Mutating a minibinder against a Budvicia aquatica DUF4325 protein

The target is a DUF4325 domain-containing protein from Budvicia aquatica.

Target sequence: MINILLKNFSNTPFGRWSSDGPDNGERFRKEILLPAFKNSDEDILLDLRGISIGIGSSFLEESIGGLIRKEYIAKDEVKKRLVVEADLSFYKNLVDNLINKATPQN

Starting minibinder: SEQEEEYLADLELAVKMLRGVAEVLQEEGVPKETVKAKVKMAYLVQKEDLRHLPQYIKDKLEERYLEIIEEVENSNN

The predicted pose of the binder on its target:
Amino acid sequence: MINILLKNFSNTPFGRWSSDGPDNGERFRKEILLPAFKNSDEDILLDLRGISIGIGSSFLEESIGGLIRKEYIAKDEVKKRLVVEADLSFYKNLVDNLINKATPQN
Amino acid sequence: SEQEEEYLADLELAVKMLRGVAEVLQEEGVPKETVKAKVKMAYLVQKEDLRHLPQYIKDKLEERYLEIIEEVENSNN
């Protein structure tokens, strides 16, 4: 299992793109999440603990939803391989919702 | 417009974050003042998360936040 701790990326994971700031969801997706999905078949633990209330909702959508929308990773693969740990259980439900709503961009 | 729909979707996701924080903490029996403080912190995070969106979106986020705070204050816990 590949372990990814979000707080190691940033204590201020906010915004979608570089225009929003340096610790944006696109960067987290491209530099951390996408390589983890592409370089192995292992499950991926995304650990949100330590900053659970301080995470931007658009950051999460761009980083996780963007795997499906922009990187074209299959929704069922993301559901199967991405395991979320969080201080609040609500974050697991939020991530499930983000994955379910995301569709590949044409 | 398609752009406006994207802004509103971002707004609704931010509101879902605020409401989720409030609901989980209330279910755990957290005192009202602590729930309100945690929702306020989440609001400040979402405000920063969405800072580059149009002002009318940020105004709506504040309105939705204040509604949630009022609901927490008026709850019977």

All structures and effects on binding described here come from computational prediction, not from measurement.

1. D10I+E48K changes two acidic binder residues: D10, in helix 1, forms a salt bridge with target R16, and E48, in helix 2, rests against target F14. The mutant is predicted to be severely damaged, and no reliable complex emerges. Isoleucine cannot pair with arginine, a plausible cost, but the charge reversal at 48 may also contribute.

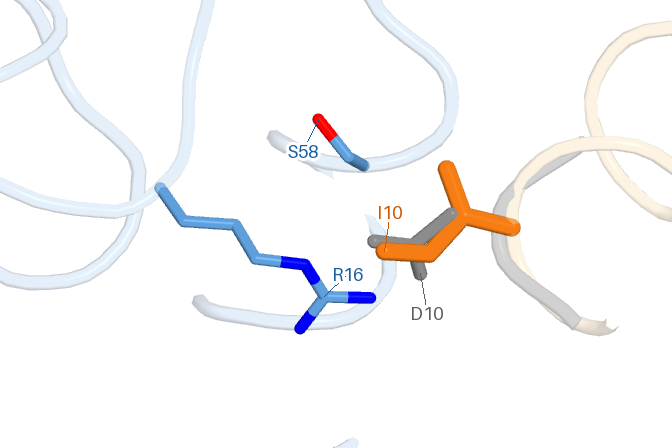
D10I overlaid on the reference pose near target R16 and S58, with the old side chain gray, the new one orange and target residues blue. Each close-up shows one of several predicted models, with close polar atoms joined by dashes; the text follows the consensus of the predictions, so the two can differ.

2. M17L+G20F alters helix 1, where M17 lies against target S57, F90, Y91 and L94, and G20 grazes target F90. This is a poorer predicted binder. The new phenylalanine reaches target F90, N93 and L94, but L17 keeps only L94. Branched leucine may lack the reach of methionine, though the two effects cannot be separated.

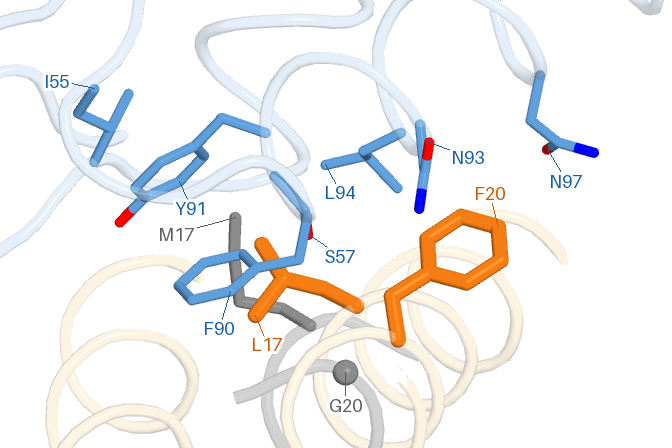
M17L and G20F beside target S57, F90, Y91 and L94.

3. A14D+L25K puts two charges into helix 1. A14 makes a backbone hydrogen bond with target S57, and L25 just brushes target L88. The pair is computed to be very unfavorable, leaving the binding mode uncertain. Aspartate may crowd the close approach to target S57, and lysine is a poor partner for a leucine.

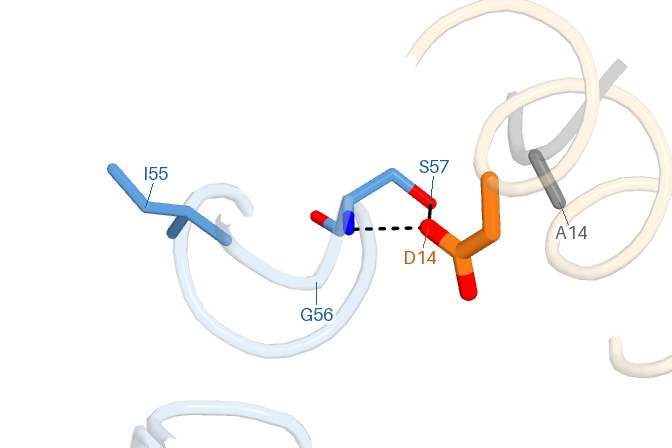
A14D near target I55, G56 and S57.

4. A14E+V45I replaces the same alanine along with V45, which sits in helix 2 against target F14, G54 and I55. Predicted binding falls sharply, with no dependable pose. Both mutations add bulk beside the target's G54–S57 stretch, where room may be scarce.

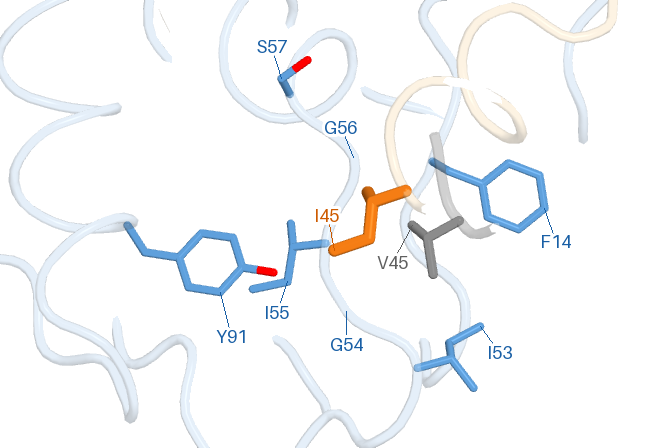
V45I among target F14, G54, I55 and G56.

5. K38I changes a helix 2 lysine that leans on target I53. Alone, it is predicted to be highly damaging, and the binder cannot be placed with confidence. Isoleucine would seem a natural partner here, so that one contact does not explain the result.

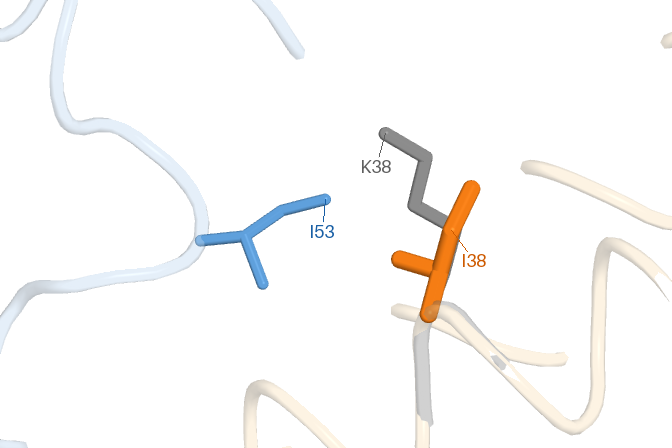
K38I overlaid on the reference pose next to target I53.

6. D10E+K38E lengthens the acid paired with target R16 and reverses the charge next to target I53. The mutant is a much poorer predicted binder. E10 keeps the salt bridge and adds a hydrogen bond to target S58, while E38 hardly reaches target I53 and binder V45 loses target F14 and I55. With mutant 5, this suggests that lysine's long, flexible chain or its charge matters at 38, although D10E may share the blame.

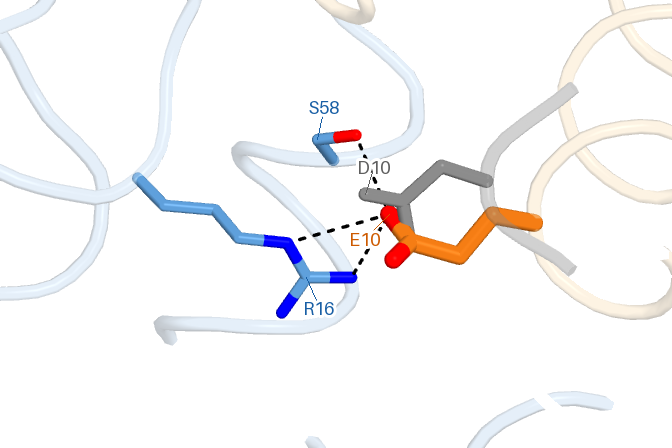
D10E with target R16 and S58.

7. D10R+G20M reverses the charge facing target R16 and adds a side chain where glycine skims target F90. The combination is computed to be strongly unfavorable and yields no credible pose. Repulsion between two arginines is the simplest reading; the methionine's own effect is unknown.

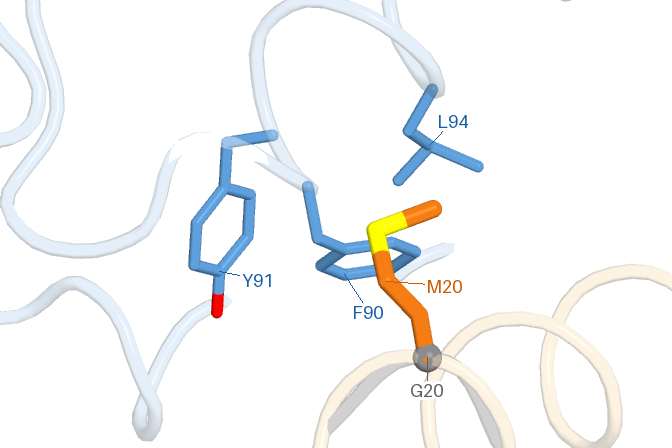
G20M overlaid on the reference pose near target F90, Y91 and L94.

8. E28R changes a helix 1 residue with no lasting target contact. It is predicted to be advantageous. R28 hydrogen-bonds to the backbone of target D87, and a positive charge probably suits this acidic neighbor better than glutamate does. Elsewhere, binder V21 gains target F90, while binder V45 loses target F14 and I55. This mutant becomes the reference.

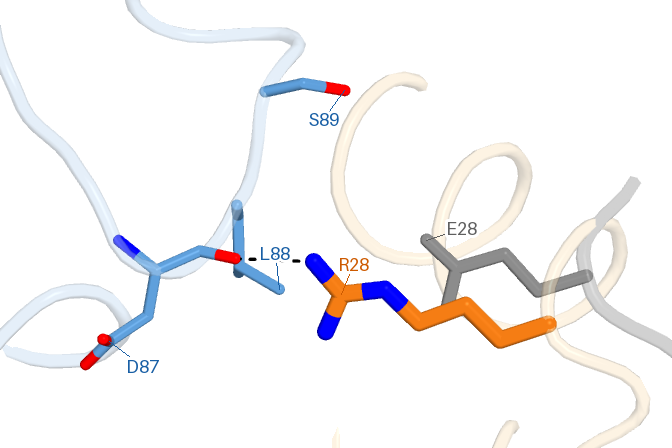
E28R beside target D87, L88 and S89.

9. L25K, on the new reference, replaces the leucine at the edge of target L88. It is predicted to diminish binding greatly. K25 makes no persistent target contact. So small a loss hardly accounts for the effect, and the leucine may also support the binder's own fold. This mutation alone could have explained mutant 3.

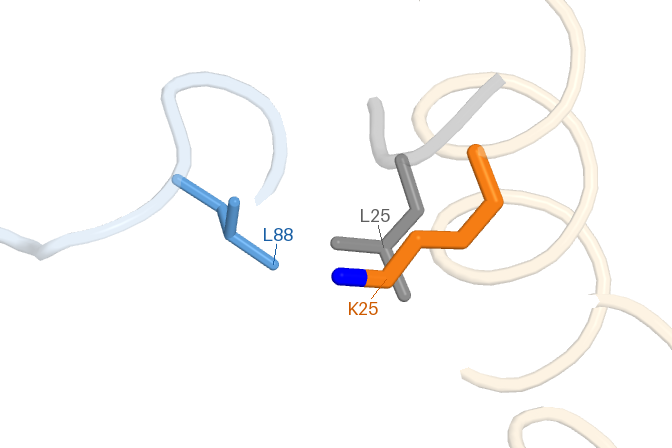
L25K near target L88.

10. A14Y puts an aromatic ring on the residue whose backbone bonds to target S57. The change is computed to be severely damaging, and no convincing complex forms. All three larger residues tried here appear in mutants that lose the pose, which suggests that helix 1 passes too close to the target to fit them.

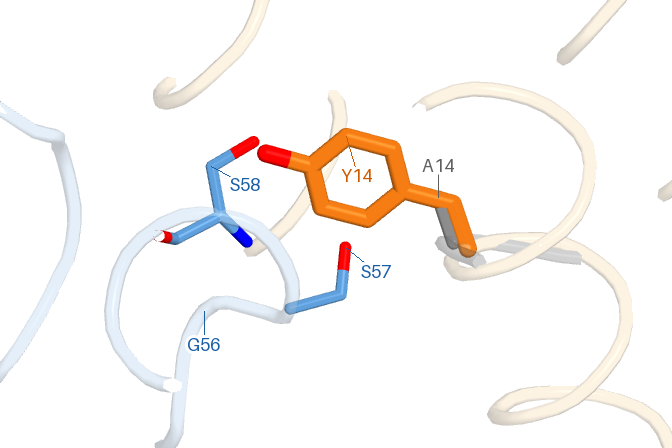
A14Y overlaid on the reference pose by target G56, S57 and S58.

11. D10E+M41V again extends the partner of target R16, and shortens a helix 2 methionine that only glances off target I53. The result is a far poorer predicted binder. E10 bonds to target R16 and S58, and V41 settles against target I53, but binder A14 loses its hydrogen bond to target S57. The longer acid may nudge helix 1 out of place, although D10E is never tested alone.

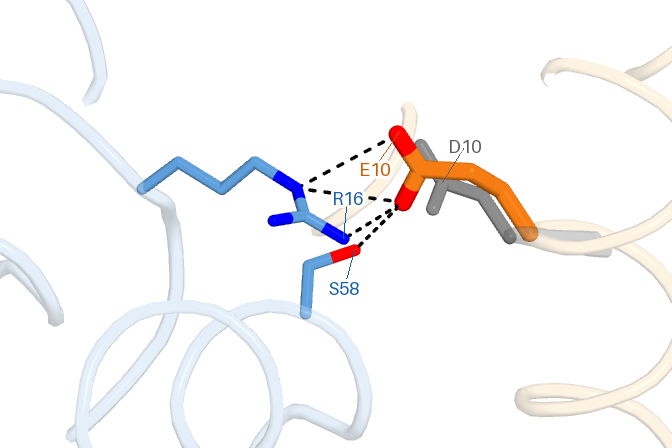
D10E alongside target R16 and S58.

12. Q46Y replaces a helix 2 glutamine that hydrogen-bonds to the backbone of target I55 and S57, with a further bond to S57. It is computed to be highly unfavorable, leaving no trustworthy pose. An amide can donate and accept hydrogen bonds in a small space, an arrangement that bulky tyrosine probably cannot reproduce.

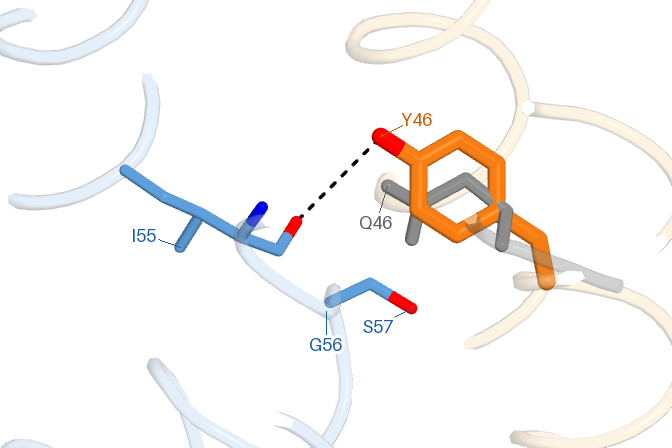
Q46Y near target I55, G56 and S57.

13. V24E+M41A changes a helix 1 valine lying on target L88 and F90, and trims the methionine near target I53. The pair is predicted to boost binding. E24 still touches target L88 and now hydrogen-bonds to target S89 and the backbone of S89 and F90. These residues begin a helix, whose free backbone NH groups suit a carboxylate. A41 remains marginal to target I53, so the glutamate is the likelier contributor, though it is not isolated. Both mutations enter the reference.

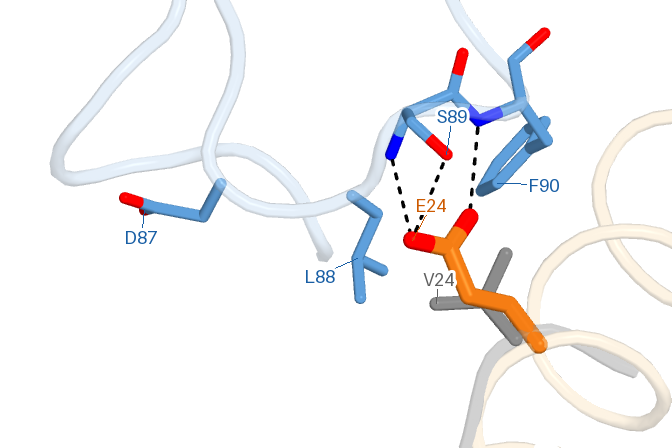
V24E with target L88, S89 and F90.

14. L53R+N76P alters two binder loop residues, neither in regular contact with the target. The mutations are predicted to be tolerated, with essentially no change. R53 hydrogen-bonds to target S58 but approaches the like charge of target R16, and binder A14 loses its bond to target S57, so gains and losses may cancel. P76 stays clear of the target. Neither mutation is kept.

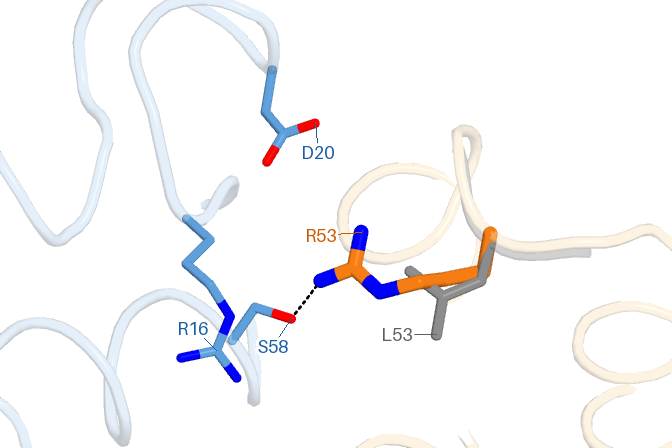
L53R near target R16, D20 and S58.

15. G20L+R51Q replaces the glycine beside target F90 and a loop arginine that bonds to the backbone of target D20. This is a better predicted binder. L20 lies against target F90, and Q51 preserves the backbone bond without a charge. Binder K16 moves from the like charge of target K101 onto target L94. Covering the aromatic ring with leucine is a plausible gain, but the credit cannot be divided. The reference takes both mutations.

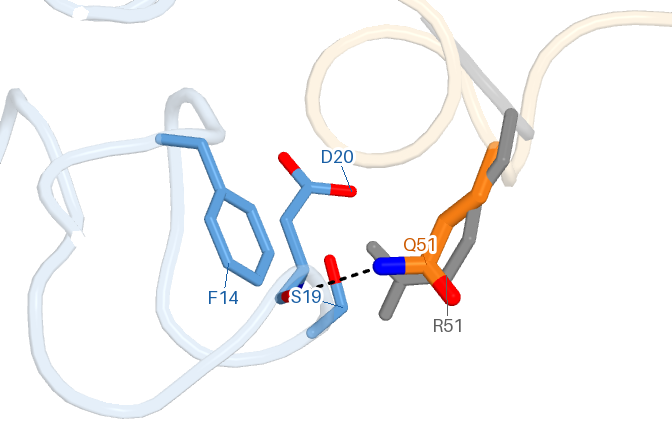
R51Q beside target F14, S19 and D20.

16. D49W replaces a helix 2 aspartate that touches target F14 and G56 and hydrogen-bonds to the backbone of target G15, S57, S58 and F59, as well as to the S58 side chain. It is predicted to be extremely damaging, with the pose unresolved. The carboxylate appears to cap the start of the target helix at S57, which a large indole cannot do.

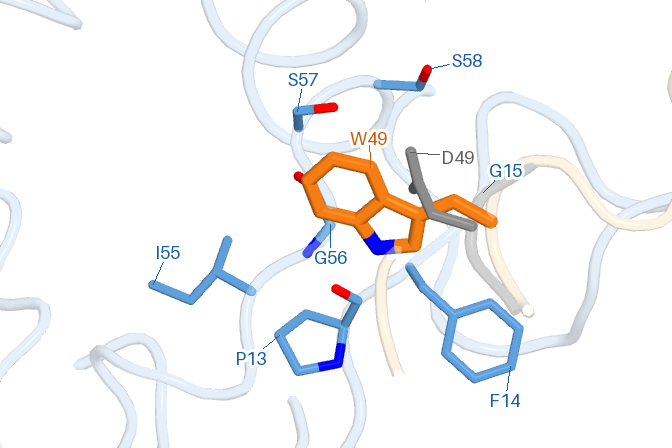
D49W overlaid on the reference pose among target F14, G15, G56, S57 and S58.

17. L20Y+R28E enlarges the residue on target F90 and removes the arginine bonded to target D87. Predicted binding is greatly diminished. Y20 spreads across target F90, N93 and L94, E28 has no stable partner, and binder A14 and D49 lose bonds to target S57 and F59, respectively. Undoing the gain of mutant 8 probably costs something, and a ring at 20, also present in mutant 2, may shift the helix.

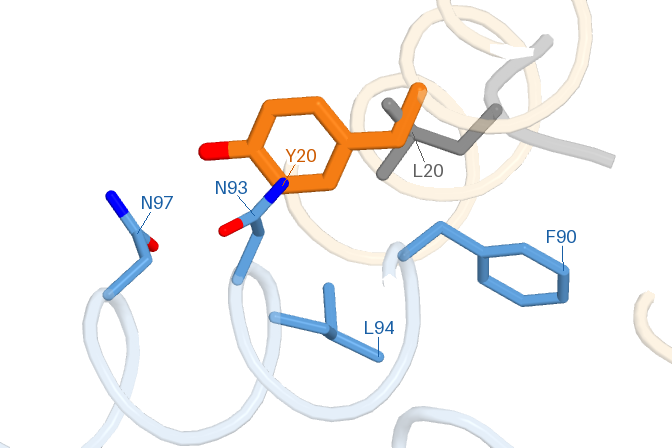
L20Y against target F90, N93 and L94.

18. E24N+D49S changes both acids that bind target helix starts, E24 at target S89 and F90, and D49 at target S57–F59. The mutant is computed to be very unfavorable and has no well-defined pose. Shorter, neutral side chains probably cannot sustain these networks, though either loss might suffice.

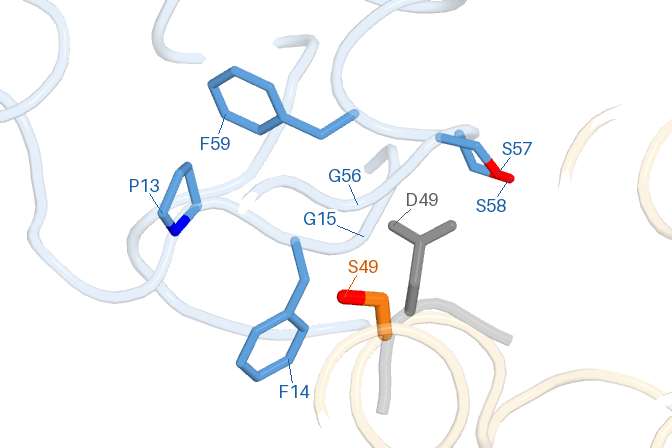
D49S overlaid on the reference pose near target G15, S57, S58 and F59.

The best design is mutant 15, carrying G20L+V24E+E28R+M41A+R51Q. It is a far better predicted binder than the starting design, and its interface is modelled with confidence.

Final minibinder: SEQEEEYLADLELAVKMLRLVAEELQERGVPKETVKAKVKAAYLVQKEDLQHLPQYIKDKLEERYLEIIEEVENSNN

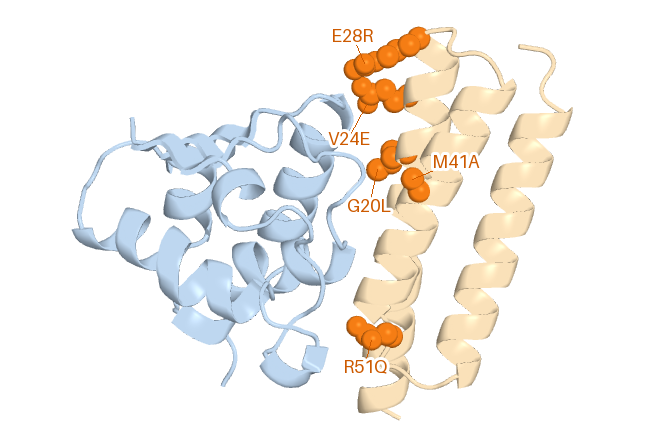
The final complex, with the target pale blue, the binder pale orange and side chains that differ from the start as orange spheres.

Against this target, the predictions favor carboxylates at two helix starts: binder D49 at target S57–F59 and binder E24 at target S89 and F90. Around them, they favor a glutamine at binder 46 for the backbone of target I55 and S57, an aspartate at 10 for target R16, and an arginine at 28 for target D87. The nonpolar patch around target F90, Y91, L94 and L98 is covered by binder L13, K16, M17, L20 and V21, with methionine apparently suited to 17 and leucine to 20. Binder V45 lies on target G54 and I55, while the loop residues Q51 and H52 bond to the backbone of target D20 and S19.

The predictions also favor keeping binder A14 small and retaining L25 and K38, despite their modest contacts. They argue against aromatic residues at 14, 46 and 49 and, less firmly because those mutations came in pairs, against rings at 20 or any replacement of D10. Extra contacts alone are a poor guide: several mutants that gain them are poorer predicted binders, and in two of these binder A14 gives up its hydrogen bond to target S57.